# Mutations in a minibinder against an ArsR family regulator

The target was an ArsR family transcriptional regulator from Betaproteobacteria: MSELFEEVANYFSLLCEPTRLKILYAVCNGERSVGDIVNEVESTQANVSRQINMLYRAKILARRKEGTQVYYRVDDEKTVDLCKAVCGRVAAQIGMPSPVVQLPVVAPKRRVAAR

The starting design was a 94-residue helical minibinder: MDERLIERILEILEESENLDDLHNDVLDVLEEFREEAEGDEELREEYSSLQLKISEAFAIAEEDAEEEGGDEESEEDAFEAFKEKVREYLEELQ

Computed backbone of the complex, before any changes:
């Protein structure tokens, strides 16, 4: 039982960093190269590369190579959905849209995706 | 390109024992020199471009090792291939 909650805490620690959250939002709409992500997140190349590797090794991101380029995409859609939900709630509370990626702010309408 | 940076990276290539350390140490040294190059946008762009190439070469080396089975021999091959890529990039900048 305590082992489970330690693992859950470790999982949330992966999300507990603003640059990593910005990276997730940069790739949530489609595959991105490392260069595209660096340009969108506006952090250093070294920091972005390190953060991407943490997300990849945690299986939150997947990647594929194409020649000499590497593209990252979301692998763990449930984690991204969690982040979007939290981001929407926080943005509504403080009266601002998400600043990293132009994602729809979840309006107070109940949003039920067609299942 | 700063000759001191090239010497630092060559030392990292000789001293590093695995793919992760080599990758992180090279990116970190490049960031140190990029920060010292404030005011020289061409040089900062050269350092950023090299950091990107290194990040992509690292990911490719990891993918190649996984495709070869991910055993100790595959990891050693990927490490050596990555070292050669880093050397190639340094030579292209001189």

The site spanned a helical face of the target, including Gln45, Ala46, Ser49, Arg50 and Arg57, and neighbouring strands bearing Arg63, Lys65 and Val70. The binder's second helix lay against the helical face, and its third reached across to the strands. All structures and binding effects here were predicted by computer, and none was measured. Each trial mutated the template, meaning the best design up to that point.

Trial 1. E31D/Q51E made the modelled interaction much weaker. In the template, binder Glu31 had rested against target Thr44, and binder Gln51 against target Gln45. The mutations shortened the first side chain and charged the second. The variant could not be placed reliably on the target, so the contacts offered no explanation.

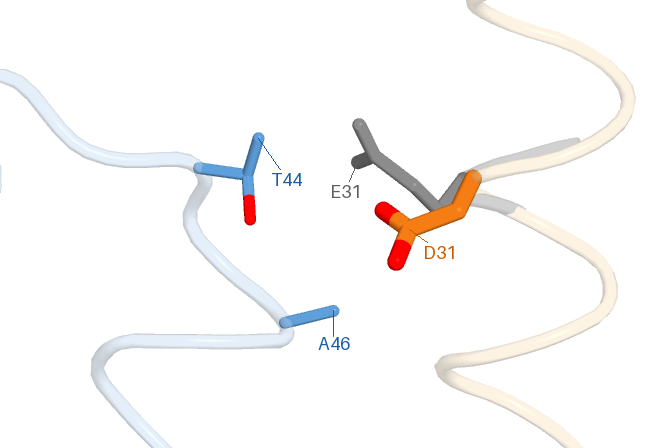
E31D near target Thr44 and Ala46, with the variant overlaid on the template's pose (old side chain gray, new orange, target residues blue). The close-ups each come from a single predicted structure, whose polar contacts are dashed; some don't hold up in repeat predictions, and the text doesn't count them.

Trial 2. E31D/D64R was predicted to bind worse. Binder Asp64 had formed a salt bridge with target Lys65, and arginine would bring like charges together there. Repulsion was plausible, but the variant's position was uncertain and the shortening of Glu31 could also have contributed.

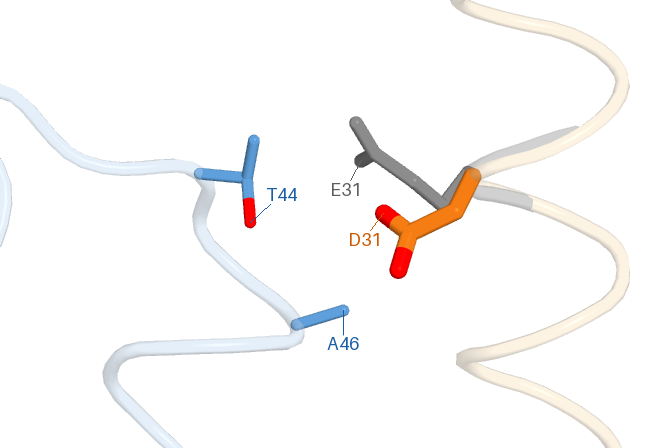
E31D near target Thr44 and Ala46, with the variant overlaid on the template's pose.

Trial 3. With R34W/E62K, predicted binding fell sharply. Binder Arg34 had made no lasting target contact, whereas binder Glu62 had formed salt bridges with target Arg57 and Arg63. No dependable binding geometry emerged. A lysine facing those arginines was the likelier cause, although the tryptophan was not tested separately.

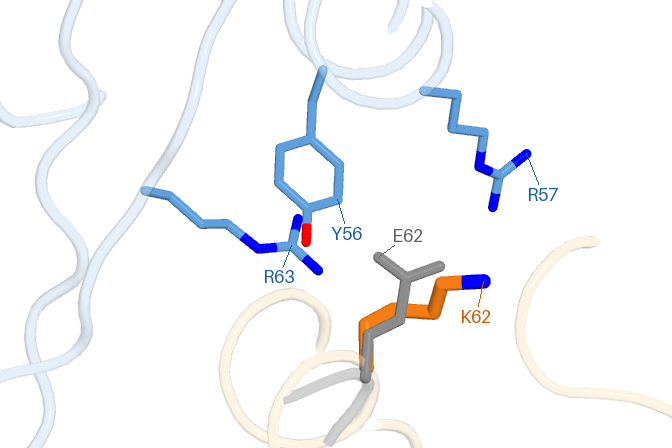
E62K near target Tyr56, Arg57 and Arg63, with the variant overlaid on the template's pose.

Trial 4. L13V/E63M made the modelled interaction much stronger and became the template. Binder residue 13, in the first helix, had no regular target contact before or after. Binder Glu63 had hydrogen-bonded to target Tyr56 and paired with target Arg63; methionine instead lay along target Arg63, Arg64, Lys65 and Val70. This suggested that a flexible nonpolar side chain suited the strands, where even basic residues offer hydrocarbon stems, though neither mutation was isolated.

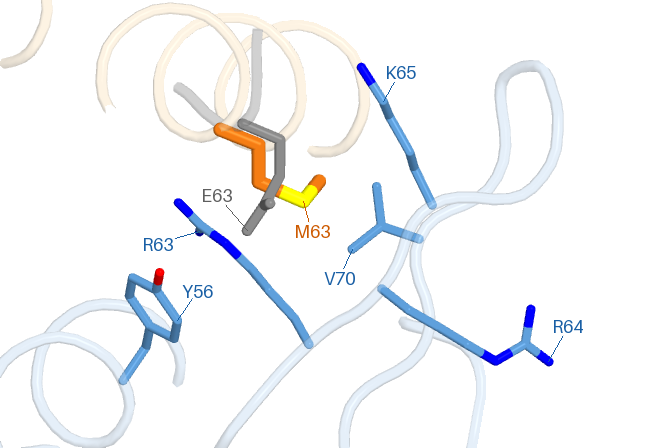
E63M with target Tyr56, Arg63, Arg64, Lys65 and Val70.

Trial 5. S55A/A59E was predicted to bind far worse. In the binder's third helix, removing the Ser55 hydroxyl ended a hydrogen bond to target Ser49. Binder Ala59 had sat against target Arg63 and Val70, while glutamate met Val70 and hydrogen-bonded to target Tyr72. That new bond apparently could not offset the lost one or the cost of crowding a charge beside a valine.

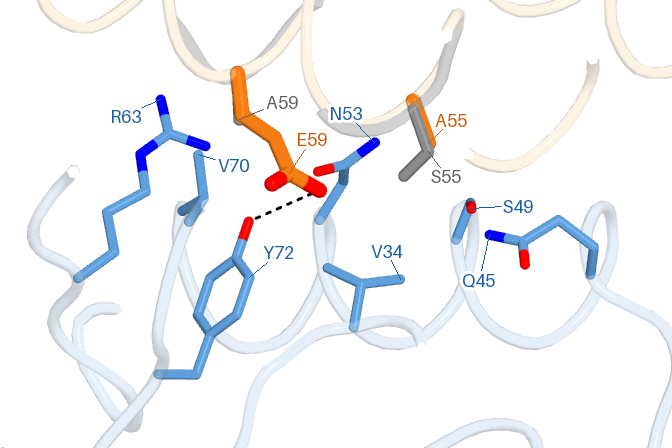
S55A/A59E with target Val34, Gln45, Ser49, Asn53, Arg63, Val70 and Tyr72.

Trial 6. Q51E alone weakened the modelled interaction. The binder's new glutamate still leaned on target Gln45, but binder Glu31 lost touch with target Thr44. A neutral amide may have been easier to accommodate here than another negative charge on an already acidic binder.

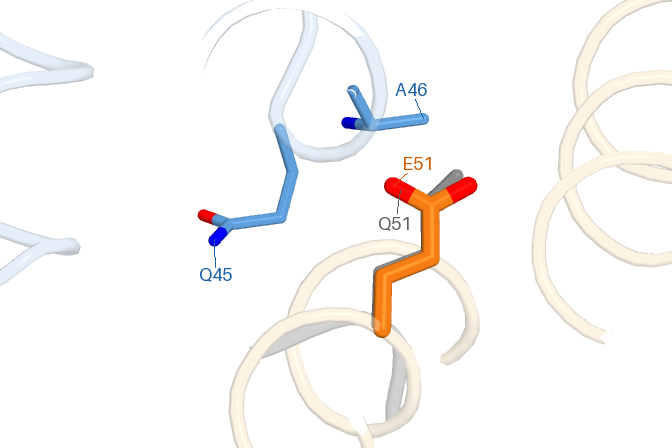
Q51E with target Gln45 and Ala46.

Trial 7. D20K/L27F brought a large drop in predicted binding. In the second helix, binder Asp20 had formed a salt bridge with target Arg57, and lysine found no stable partner. Phenylalanine kept the contact that binder Leu27 had made with target Ala46. Binder Leu52 and Glu66 also parted from target Gly35 and Tyr56, respectively. The charge reversal was a likely cause, though the bulkier ring may have shared the blame.

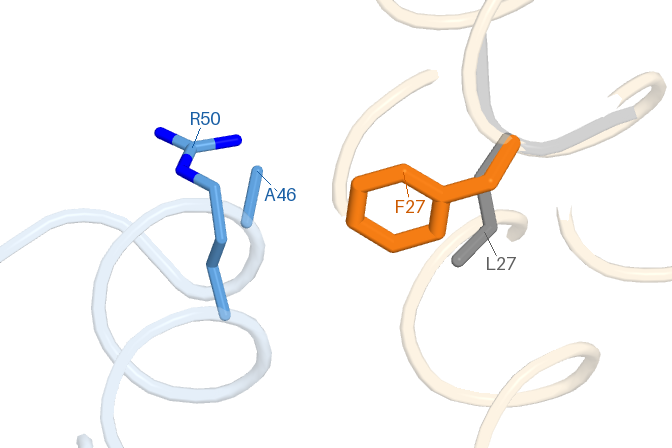
L27F with target Ala46 and Arg50, with the template overlaid on the new pose.

Trial 8. E56D was predicted to bind better and was carried forward. Like the glutamate before it, binder Asp56 lay against target Gln69 and Val70. Elsewhere, binder Asn24 gained contact with target Arg50, while binder Gln51 and Leu52 engaged target Gln45 through a backbone hydrogen bond and packing, respectively. The shorter acid may have let the helices settle more closely.

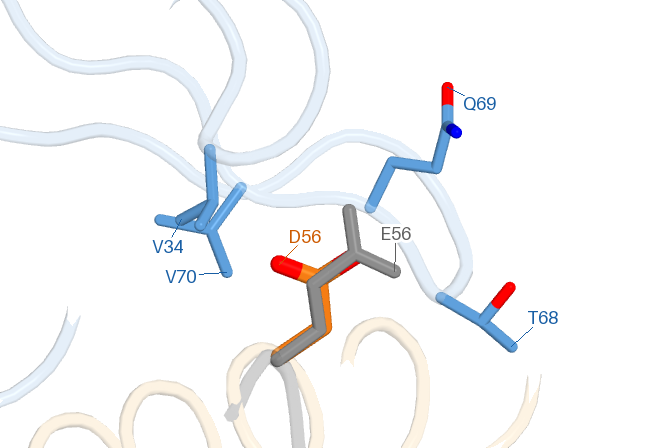
E56D with target Val34, Thr68, Gln69 and Val70.

Trial 9. I60Y left the modelled interaction weaker. Tyrosine kept the contacts of binder Ile60 with target Lys65, Thr68 and Val70, and added a hydrogen bond to the backbone of target Gly67. Binder Asp56 traded its packing against Val70 for a hydrogen bond to that residue's backbone. The compact isoleucine seemed to fit beside this loop better, despite making no such bond.

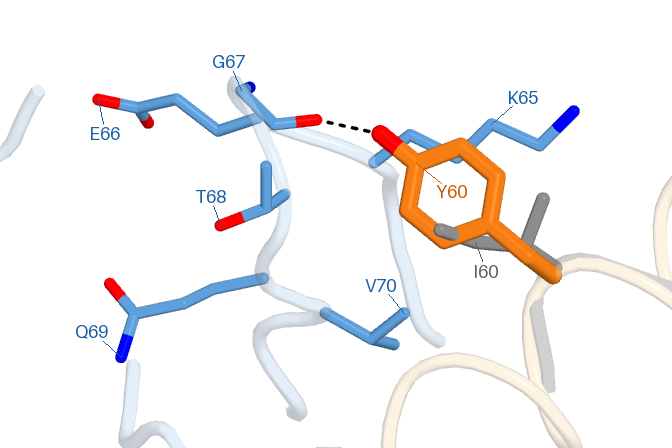
I60Y with target residues Lys65 through Val70.

Trial 10. For N24H/L27Y, predicted binding was much worse. Histidine lost the contact of binder Asn24 with target Arg50, and tyrosine only grazed target Gln45 and Ala46, where binder Leu27 had nestled against Ala46. The salt bridge from binder Asp28 to Arg50 also vanished. Together, the larger rings probably disturbed the seating of the second helix.

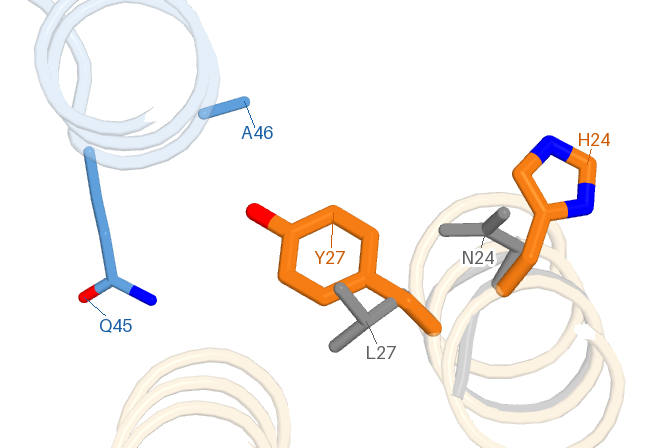
N24H/L27Y with target Gln45 and Ala46, with the template overlaid on the new pose.

Trial 11. D28E/A59L greatly weakened the modelled interaction. Although it kept the charge, binder Glu28 did not maintain the aspartate's salt bridge to target Arg50. Leucine at binder position 59 touched target Val70 and Tyr72 but left target Arg63, and binder Asp20 lost its pairing with target Arg57. Either longer side chain could have shifted the binder.

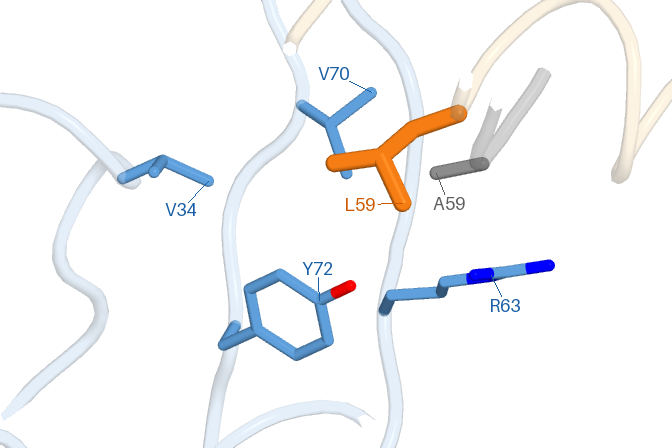
A59L with target Val34, Arg63, Val70 and Tyr72.

Trial 12. H23S/A59Y was also predicted to bind far worse. Binder His23 had only brushed target Ser49 and Asn53, whereas binder Ala59 had lain directly against target Arg63 and Val70. The variant had no trustworthy placement, so crowding by the tyrosine remained a conjecture.

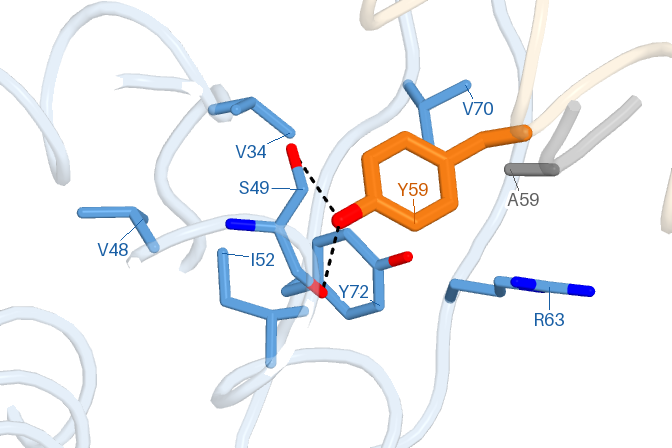
A59Y with target Val34, Val48, Ser49, Ile52, Arg63, Val70 and Tyr72.

Trial 13. Under L52G/A59H, the modelled interaction became much weaker. Glycine, which also tends to destabilize helices, gave up nearly all the packing of binder Leu52 against target Val34, Gly35 and Gln45. Binder His59 hydrogen-bonded to target Ser49 and Tyr72, but binder Asp56 came away from target Gln69 and Val70. Every larger replacement for Ala59 had fared badly, suggesting limited room, though each had come with a second mutation.

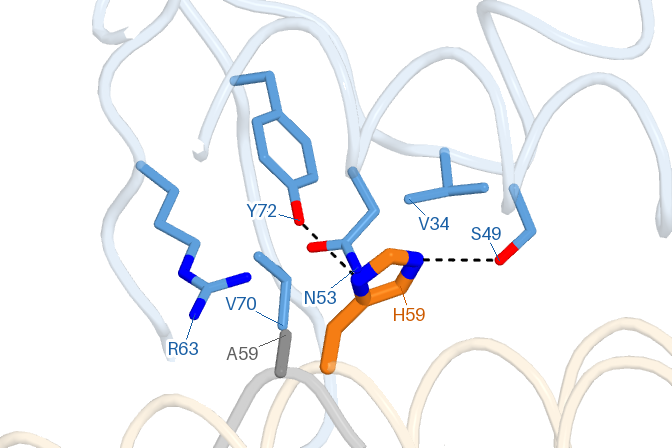
A59H with target Val34, Ser49, Asn53, Arg63, Val70 and Tyr72.

Trial 14. E31D/S55I improved predicted binding, and both mutations entered the template. Binder Asp31 left target Thr44 and scarcely reached target Ala46. Isoleucine replaced the hydrogen bonds from binder Ser55 to target Gln45 and Ser49 with packing against both and against target Val34. Binder Ser48 and Gln51 supplied new hydrogen bonds to Gln45. Added nonpolar contact was the likelier source of the gain, although S55I was never tested alone.

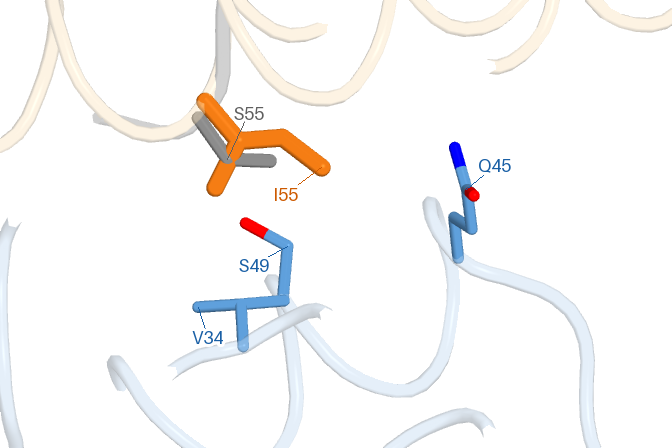
S55I with target Val34, Gln45 and Ser49.

Trial 15. D56H/E91R was predicted to bind worse. Binder residue 91, in the fourth helix, made no persistent target contact in either form. Binder His56 extended the aspartate's contacts to target Val34 and Thr68, and hydrogen-bonded to target Gln69 and the Val70 backbone. However, binder Ile55 lost target Gln45 and binder Ala59 lost target Arg63, so the ring may have made its contacts at its neighbours' expense.

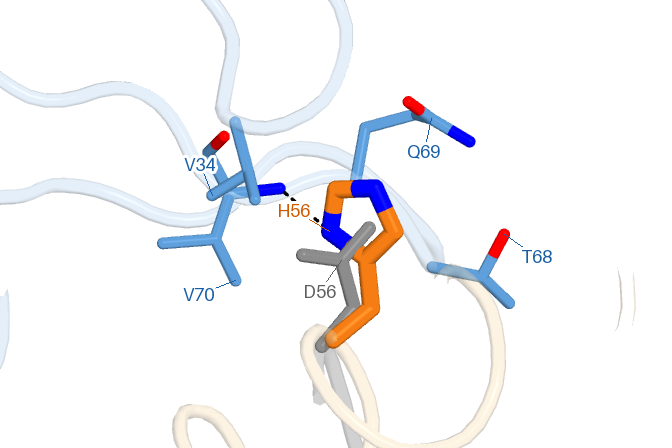
D56H with target Val34, Thr68, Gln69 and Val70.

Trial 16. I55K made the modelled interaction far weaker. Binder Ile55 had fitted among target Val34, Gln45 and Ser49, and the lysine variant could not be positioned with any certainty. A long, charged side chain was presumably ill suited to this partly nonpolar patch on a basic surface.

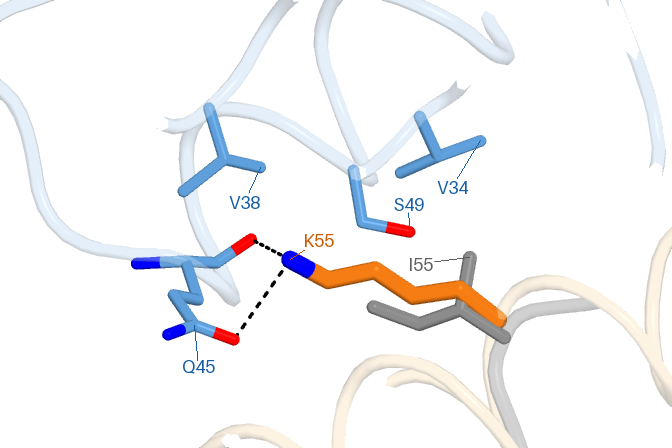
I55K with target Val34, Val38, Gln45 and Ser49.

The best design came from trial 14 and carried L13V/E31D/S55I/E56D/E63M. Its interface was modelled with confidence, and it was predicted to bind far better than the starting design: MDERLIERILEIVEESENLDDLHNDVLDVLDEFREEAEGDEELREEYSSLQLKIIDAFAIAEMDAEEEGGDEESEEDAFEAFKEKVREYLEELQ

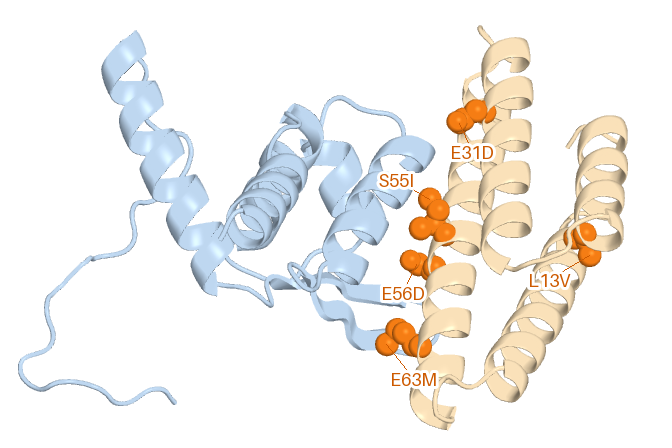
The final complex, with the target pale blue, the binder pale orange and the side chains that differ from the start as orange spheres.

The predictions favored a nonpolar stripe along the binder's third helix. Leu52 and Ile55 covered target Val34 and Gln45, while a small Ala59, a branched Ile60 and a flexible Met63 met the strands around target Arg63, Lys65 and Val70. Beside this stripe, a short acid was preferred at binder position 56 and a neutral amide at 51, and Leu27 in the second helix covered target Ala46.

Acidic binder residues matched the target's positive charges: Asp20 and Glu62 paired with Arg57, Asp28 with Arg50, Glu62 with Arg63, and Asp64 with Lys65. The predictions argued against basic residues at binder positions 20, 55, 62 and 64, anything larger than alanine at 59, glycine at 52, and aromatic rings at 24, 27, 56 and 60, though most of these were tested only in pairs. Close, uncrowded packing framed by salt bridges appeared to matter more than extra hydrogen bonds from bulky side chains.